The surface that this nanobody covered on its target, a BrnT family toxin from Sphingomonadales, was made largely of helices, with neighbouring loops and strands completing the site. It offered a mixture of charged, polar and nonpolar side chains.

The target sequence: MRYSYDEAKRARILQERGLDLADAERVFEGFYLSRADVKHSGEERRTITVGMLNDEVVVLVIWTPRDGERRIITMWKANEKERKRYHEQRDRSG

The starting nanobody (VHH), 114 residues long: DVQLQESGGGLVQAGGSLRLSCAASGSIDSFYSVGWWRQAPGKEREFVARIFGKTSTELADSVKGRFTISIDSAENTLALQMNRLKPEDTAVYYCFAVRRRAYWGQGTQVTVSS

Modelled complex:
């Protein structure tokens, strides 16, 4: 699986949020949950994936599929509700 | 709070070499990502190199084959060896480290003259 992202946005997200878009690949290496971004009605479908970075931070990865790759749009730290849901479902899968 | 301090910047002629160092106040092995970004005047900060996931490295395409990144665990420092320097490598170089949040050094100037 290949990953891509905008390098200028990578710099901004790292500065603003302490998250590196290049690490999105590592989120998909562990337990994750994906859903369609139902708020978007544009030409390009977005997927929201909730997972964990380095066993420390639960994050949301917003991405879109492209020919043989995941295009990473942005990444956020999960809020309390999102973290709770993630851990509950991770425990259930186990 | 983690503090990062860069050293080793300076003026060098094109084709020359410099070695940058970054000292951390906490254990550098405790971060899942450590590395270097740079910023030239009037430009956005640009990724240079990082070590992540213990042994993985990433280098920007513009520096591959010329720059090498390493950690000295005994000295608790991150290093960037810069060879075959070009005028376009001129920038302020920032050390960064990431755990729960990003930590940045104050930067060290590298100037490459032609």
């Amino acid at each position: 699986m290949r990953y891509s992202y905008d390098e200028a946005k990578r710099a901004r997200i790292l500065q603003e949020r302490g998250l590196d878009l290049a690490d999105a690949e590592r989120v998909f290496e562990g337990f994750y949950l994906s859903r369609a971004d139902v708020k978007h009605s544009g030409e390009e479908r977005r997927t929201i994936t909730v997972g964990m970075l380095n066993d420390e931070v639960v994050v949301l990865v917003i991405w879109t599929p492209r020919d043989g790759e995941r295009r990473i749009i942005t990444m956020w730290k999960a809020n309390e509700k999102e973290r709770k849901r993630y851990h509950e479902q991770r425990d259930r899968s186990g | 709070d983690v503090q990062l301090q860069e050293s080793g910047g300076g003026l060098v002629q094109a084709g020359g070499s410099l070695r940058l160092s970054c000292a951390a106040s906490g254990s550098i092995d405790s971060f899942y990502s450590v590395g270097w970004w740079r910023q030239a005047p009037g430009k956005e900060r640009e990724f240079v190199a990082r070590i992540f996931g213990k042994t993985s490295t990433e280098l920007a395409d513009s520096v591959k084959g010329r720059f090498t990144i390493s950690i000295d665990s005994a000295e608790n420092t991150l290093a960037l060896q810069m060879n075959r320097l070009k005028p376009e490598d001129t920038a302020v170089y920032y050390c960064f480290a990431v755990r729960r949040r990003a930590y940045w050094g104050q930067g060290t100037q590298v100037t490459v003259s032609s």

Every structure and change in binding described here was predicted, and none was measured. Residues are numbered sequentially along each chain, not by an antibody scheme.

In the starting model, the binder's framework supplied much of the packing: W37 lay against target R10, A11 and L14, F47 against target R10, and W104 against target L14. In CDR2, R50 formed salt bridges with target D20 and D23 while sitting near the like charge of target R10, which itself paired with binder E58. Y32 in CDR1 rested on target N54. In CDR3, F96 met target L14, A102 met target G18, and R100 leaned on target V57 and made a backbone hydrogen bond to target K77. This design was the first lead.

## Variant 1: Y32H/R50N/R101Q

What Y32H/R50N/R101Q did to predicted binding, relative to the current lead, was reduce it sharply. Binder Y32 had rested on target N54, R50 had paired with target D20 and D23, and R101 in CDR3 had only grazed target K77. The variant could not be placed reliably on the target, so its new contacts were unknown. A short, neutral asparagine cannot reproduce arginine's salt bridges, which made R50N a reasonable suspect, though the replacements were not separated.

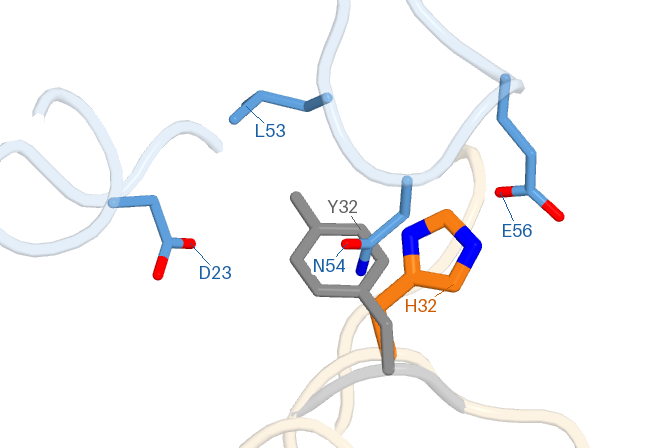
Y32H, with the variant laid onto the earlier design's pose, showing the old side chain in gray, the new one in orange and target D23, L53, N54 and E56 in blue. The close-ups each come from a single predicted structure, whose polar contacts are dashed; the discussion ignores those that don't recur across predictions.

## Variant 2: E58Q

The E58Q variant was built from the current lead, and it was predicted to be the weaker binder. In CDR2, the salt bridge from E58 to target R10 gave way to hydrogen bonds from Q58 to target Y5 and R10. Glutamine has nearly the shape of glutamate but no charge, so the result suggested that neutral hydrogen bonds were an incomplete substitute for a negative charge beside this arginine. E58 stayed.

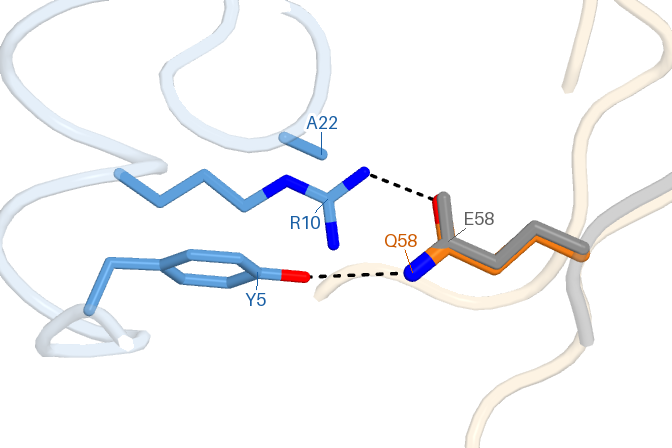
E58Q beside target Y5, R10 and A22.

## Variant 3: S33R/S56T/V98A

With S33R/S56T/V98A, the complex was expected to form far less readily. Neither S33 in CDR1 nor S56 in CDR2 had held a steady contact, while V98 in CDR3 had just brushed target L14 and G18. No dependable pose emerged, and such sparse contacts did not explain so large a loss. A bulky arginine may have crowded the interface, or alanine may have left a gap. The starting design remained the lead.

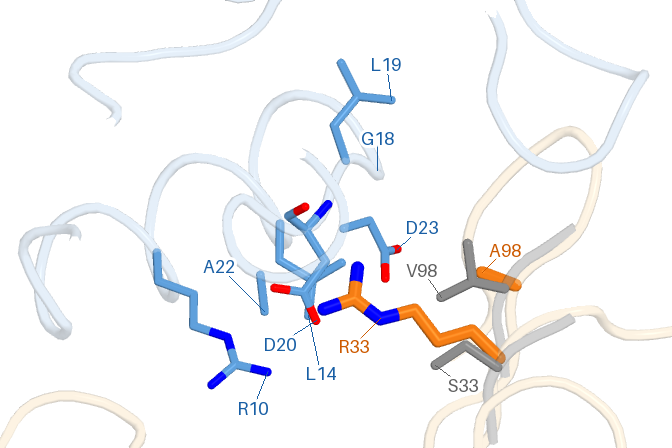
S33R and V98A superimposed on the earlier pose, near target R10, L14, G18, D20 and D23.

## Variant 4: V98L

In silico, V98L raised affinity for the target. Where valine had hardly reached target L14 and G18, the longer leucine in CDR3 packed against both. Glycine has no side chain, so a nonpolar group can approach its backbone closely, and leucine's extra carbon probably filled that space better. Next door, binder R99 gained a salt bridge with target E56, which may also have contributed. V98L was carried forward, and this variant became the current lead.

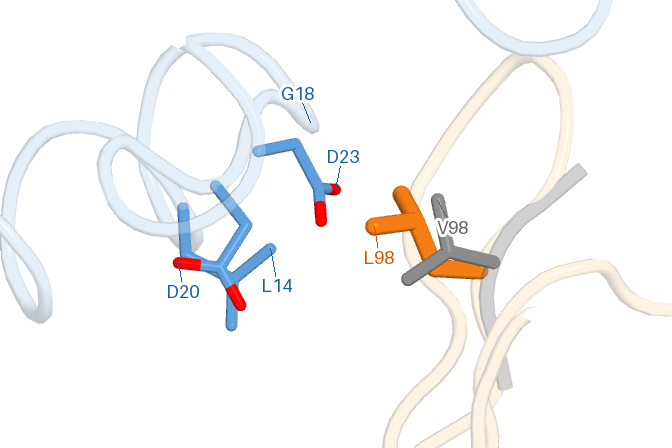
V98L with target L14, G18, D20 and D23.

## Variant 5: R50Q/E58D/R99Y

In this model, R50Q/E58D/R99Y appeared to leave the nanobody much worse at binding. Each replaced residue had been part of a salt bridge: R50 with target D20 and D23, E58 with target R10, and R99 with target E56. Glutamine and tyrosine removed positive charges, while aspartate kept its negative charge on a shorter arm. Disrupted charge pairing was a likely cause, but there was no trustworthy pose in which to check it.

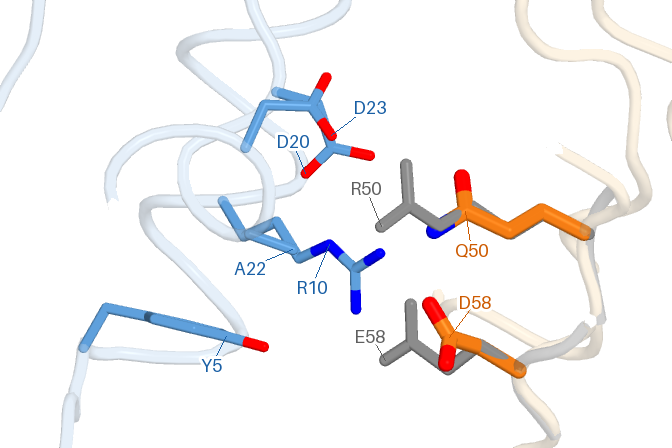
R50Q and E58D overlaid on the earlier pose, with target Y5, R10, D20 and D23.

## Variant 6: L98Q/R100S/A102P

Next came L98Q/R100S/A102P, which gave a far looser predicted binder than the current lead. All three sat in CDR3. Q98 exchanged leucine's packing on target L14 and G18 for a hydrogen bond to the G18 backbone. S100 made a backbone hydrogen bond to target E56 where R100 had made one to K77, and P102 settled against target G18, which alanine had only skimmed in the lead. Binder R99 also lost its salt bridge to target E56. The new contacts apparently did not repay the lost packing and charge pairing.

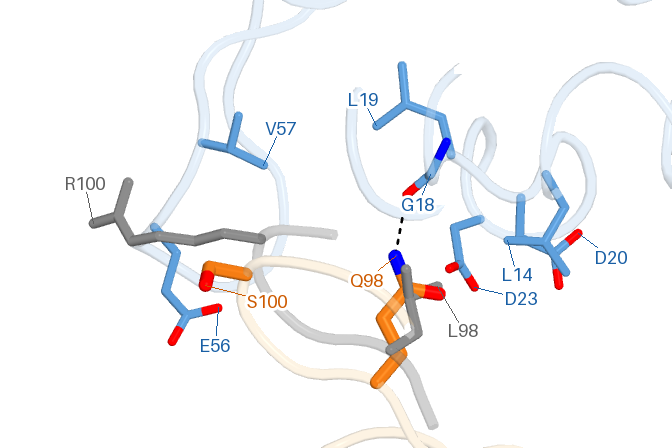
L98Q and R100S among target L14, G18, E56 and V57.

## Variant 7: R50H

What R50H did to computed binding was weaken it greatly, and the model found no convincing pose. This lone CDR2 replacement removed the arginine that bridged to target D20 and D23. Histidine is shorter and mostly uncharged at neutral pH, so it probably could not serve those aspartates. Any relief from the repulsion between binder R50 and target R10 seemed too small to compensate.

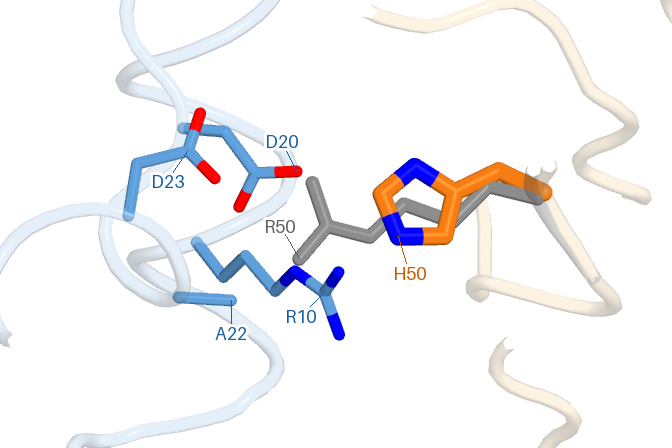
R50H placed on the earlier pose, facing target R10, D20, A22 and D23.

## Variant 8: R50W

Built from the same lead, the R50W variant was by far the weaker binder in the prediction. Its position on the target was left uncertain. Tryptophan is large and can donate a hydrogen bond, but its rigid, neutral ring cannot form the salt bridges that arginine made with target D20 and D23. Size alone did not appear to be what this position needed.

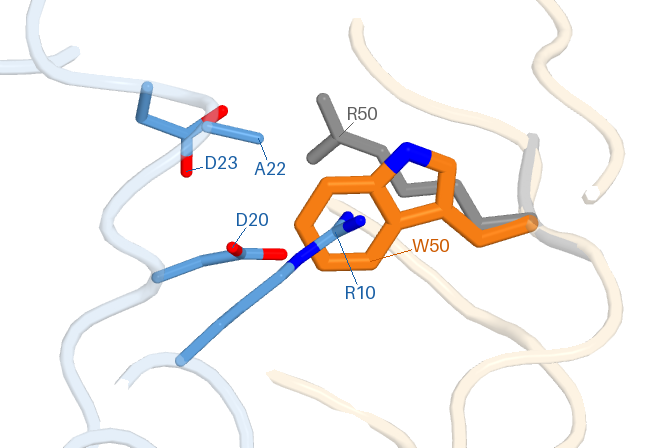
R50W laid onto the earlier pose, beside target R10, D20, A22 and D23.

## Variant 9: F52S/L98D/R100G

After F52S/L98D/R100G, the complex was predicted to form much less readily. F52 in CDR2 had lightly touched target R26, L98 had nestled against target L14 and G18, and R100 had made a backbone hydrogen bond to target K77. The new contacts could not be read with any confidence. Aspartate put a charge where a nonpolar side chain had fitted, and glycine may have loosened CDR3, but no single replacement could be blamed.

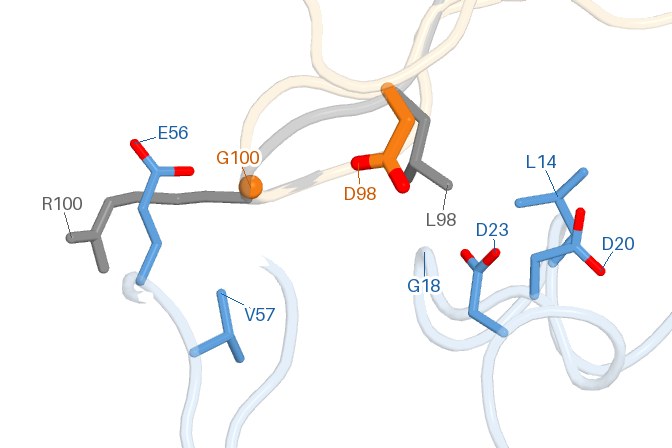
R100G and L98D superimposed on the earlier pose, with target L14, G18, E56 and V57.

## Variant 10: Y32Q/F96P/R101I

In silico, Y32Q/F96P/R101I lowered affinity steeply. In the current lead, binder Y32 lay against target D23 and N54, F96 lay against target L14, and R101 was at the edge of target K77. The variant had no well-defined binding pose. Besides the loss of aromatic rings, proline may have distorted the strand leading into CDR3, since it restricts the backbone and lacks an amide hydrogen.

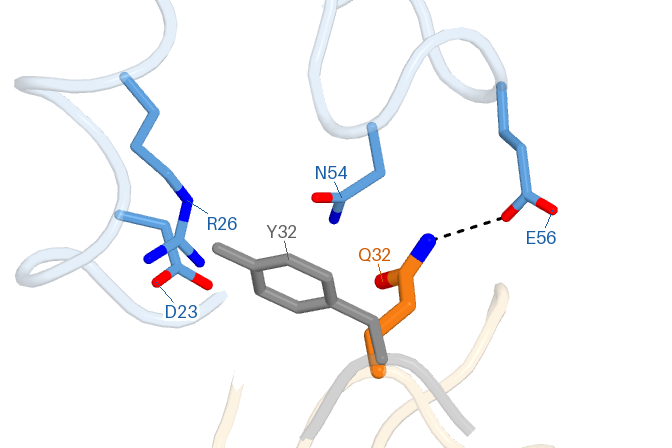
Y32Q near target D23, R26, N54 and E56.

## Variant 11: F96W

In this model, F96W seemed to make the nanobody far worse at binding the target. Yet W96 in CDR3 still packed against target L14, as phenylalanine had, and binder Y32 even gained a hydrogen bond to target R26. The contacts did not account for the result. The larger ring may have fitted awkwardly among its neighbours, and F96 was kept.

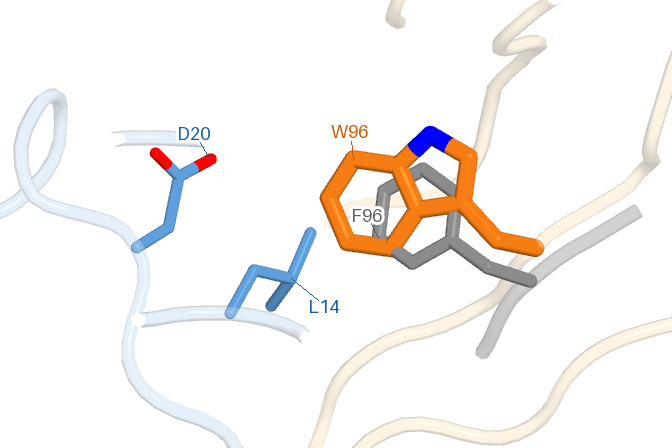
F96W next to target L14 and D20.

## Variant 12: F52L/E58T/R100G

When F52L/E58T/R100G was evaluated, the result was a much looser modelled binder than the current lead. L52 packed against target R26 more fully than phenylalanine had, and G100 kept the backbone hydrogen bond to target K77 while adding one to E56. However, T58 held no steady contact where glutamate had paired with target R10, and binder R99 lost its salt bridge to target E56. Those losses plausibly outweighed the gains, in line with E58Q alone.

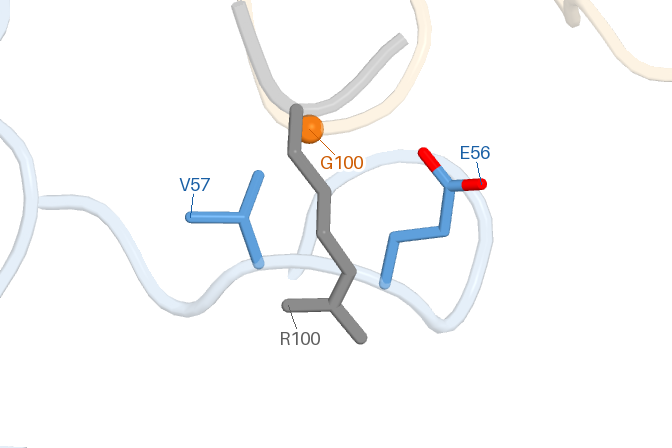
R100G alongside target E56 and V57.

## Variant 13: E58D/L98Y/R100K

The effect of E58D/L98Y/R100K on predicted binding was a large reduction. The replacements involved binder E58's salt bridge to target R10, L98's packing on target L14 and G18, and R100's backbone bond to target K77, and no reliable pose showed what survived. Every charge was preserved, which pointed toward geometry: aspartate may have been too short, tyrosine too bulky, or lysine a poor mimic of arginine.

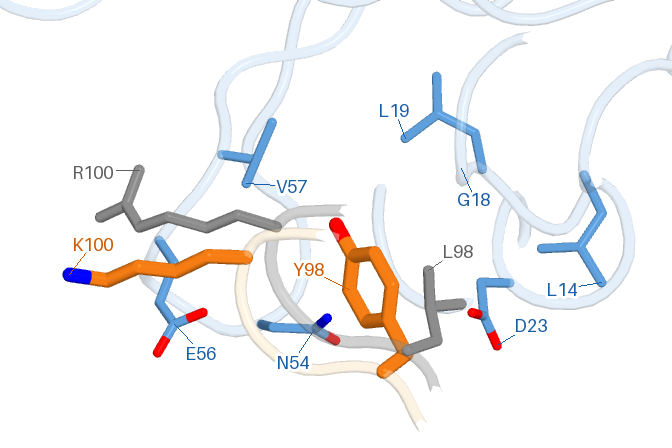
L98Y and R100K with target L14, G18, N54, E56 and V57.

## Variant 14: Y32R/F96H/L98P

The Y32R/F96H/L98P variant, again made from the V98L lead, was computed to be a much weaker binder. Binder Y32 had covered target D23 and N54, F96 and L98 had both met target L14, and L98 had also reached G18. The model could not settle on a pose. A more polar histidine and a backbone-constraining proline may together have spoiled the nonpolar face of CDR3, while the role of R32 remained unclear.

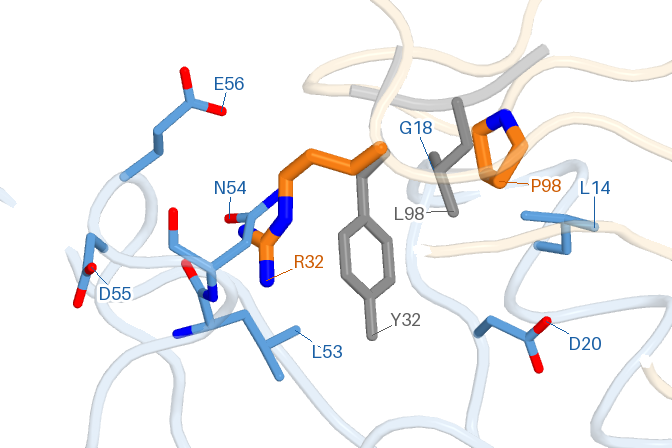
Y32R and L98P overlaid on the earlier pose, among target L14, G18, N54 and E56.

## Variant 15: R50L

With R50L, the complex was expected to form far less readily, and no credible arrangement was found for it. Leucine offered neither charge nor side-chain hydrogen bonds to target D20 and D23, the former partners of arginine. Histidine, tryptophan and leucine had now each caused a large predicted loss alone, suggesting that this CDR2 position depended on a long, positively charged side chain.

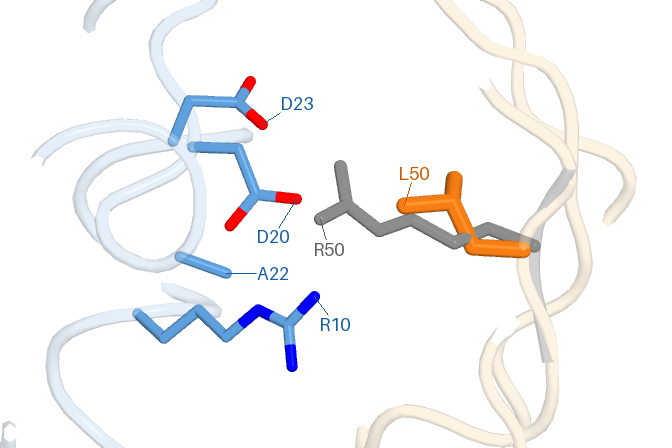
R50L set onto the earlier pose, near target R10, D20, A22 and D23.

## Variant 16: Y32M/R101K/A102I

In silico, Y32M/R101K/A102I raised affinity over the current lead. In CDR3, I102 packed against target L14 and G18, which alanine had only brushed. M32 in CDR1 kept tyrosine's contact with target N54 but not with D23, and K101 had no steady partner where arginine had grazed target K77. Meanwhile, binder F96 and L98 stopped packing on target L14. Isoleucine may have taken over that nonpolar patch, although no variant isolated its effect. All three replacements were carried forward.

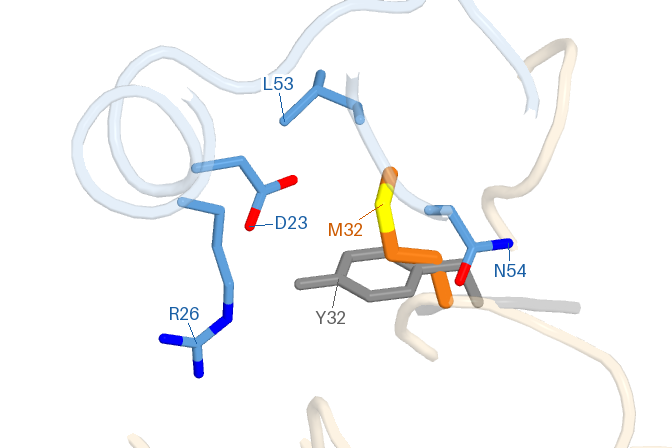
Y32M beside target D23, R26, L53 and N54.

## The resulting design

The best design overall was variant 16, which carried Y32M/V98L/R101K/A102I relative to the start. It was predicted to bind far better than the starting nanobody, with moderate confidence in the modelled interface.

Its sequence: DVQLQESGGGLVQAGGSLRLSCAASGSIDSFMSVGWWRQAPGKEREFVARIFGKTSTELADSVKGRFTISIDSAENTLALQMNRLKPEDTAVYYCFALRRKIYWGQGTQVTVSS

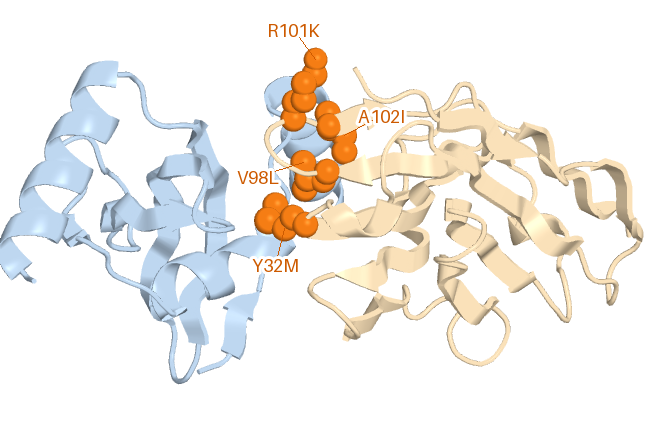
The whole final complex, with the target in pale blue, the binder in pale orange and the side chains that differ from the start as orange spheres.

## What this target wants from a binder

The predictions favored matched charges in CDR2: arginine at binder position 50 for target D20 and D23, and glutamate at 58 for target R10. Single replacements supported both, even though R50 sat near the like charge of target R10 and E58 ended up near target E7. In CDR3, binder R99 and R100 both formed salt bridges with target E56 in the final model, and R100 kept its backbone bond to target K77, although neither arginine was changed alone.

Over target L14 and G18, the predictions favored medium-sized aliphatic side chains. Leucine at binder position 98 helped by itself, and isoleucine at 102 covered the patch in the final design. The binder's framework aromatics W37, F47 and W104, never varied, packed on the helix bearing target R10, A11 and L14. Binder M32, R45 and F52 completed the interface against target N54, Q15 and R26, respectively.

The predictions argued against removing the charge at binder position 50 or 58 and against enlarging F96 to tryptophan. With less certainty, because they came only in combinations, they also disfavored polar or charged residues at 98 and proline or glycine replacements in CDR3.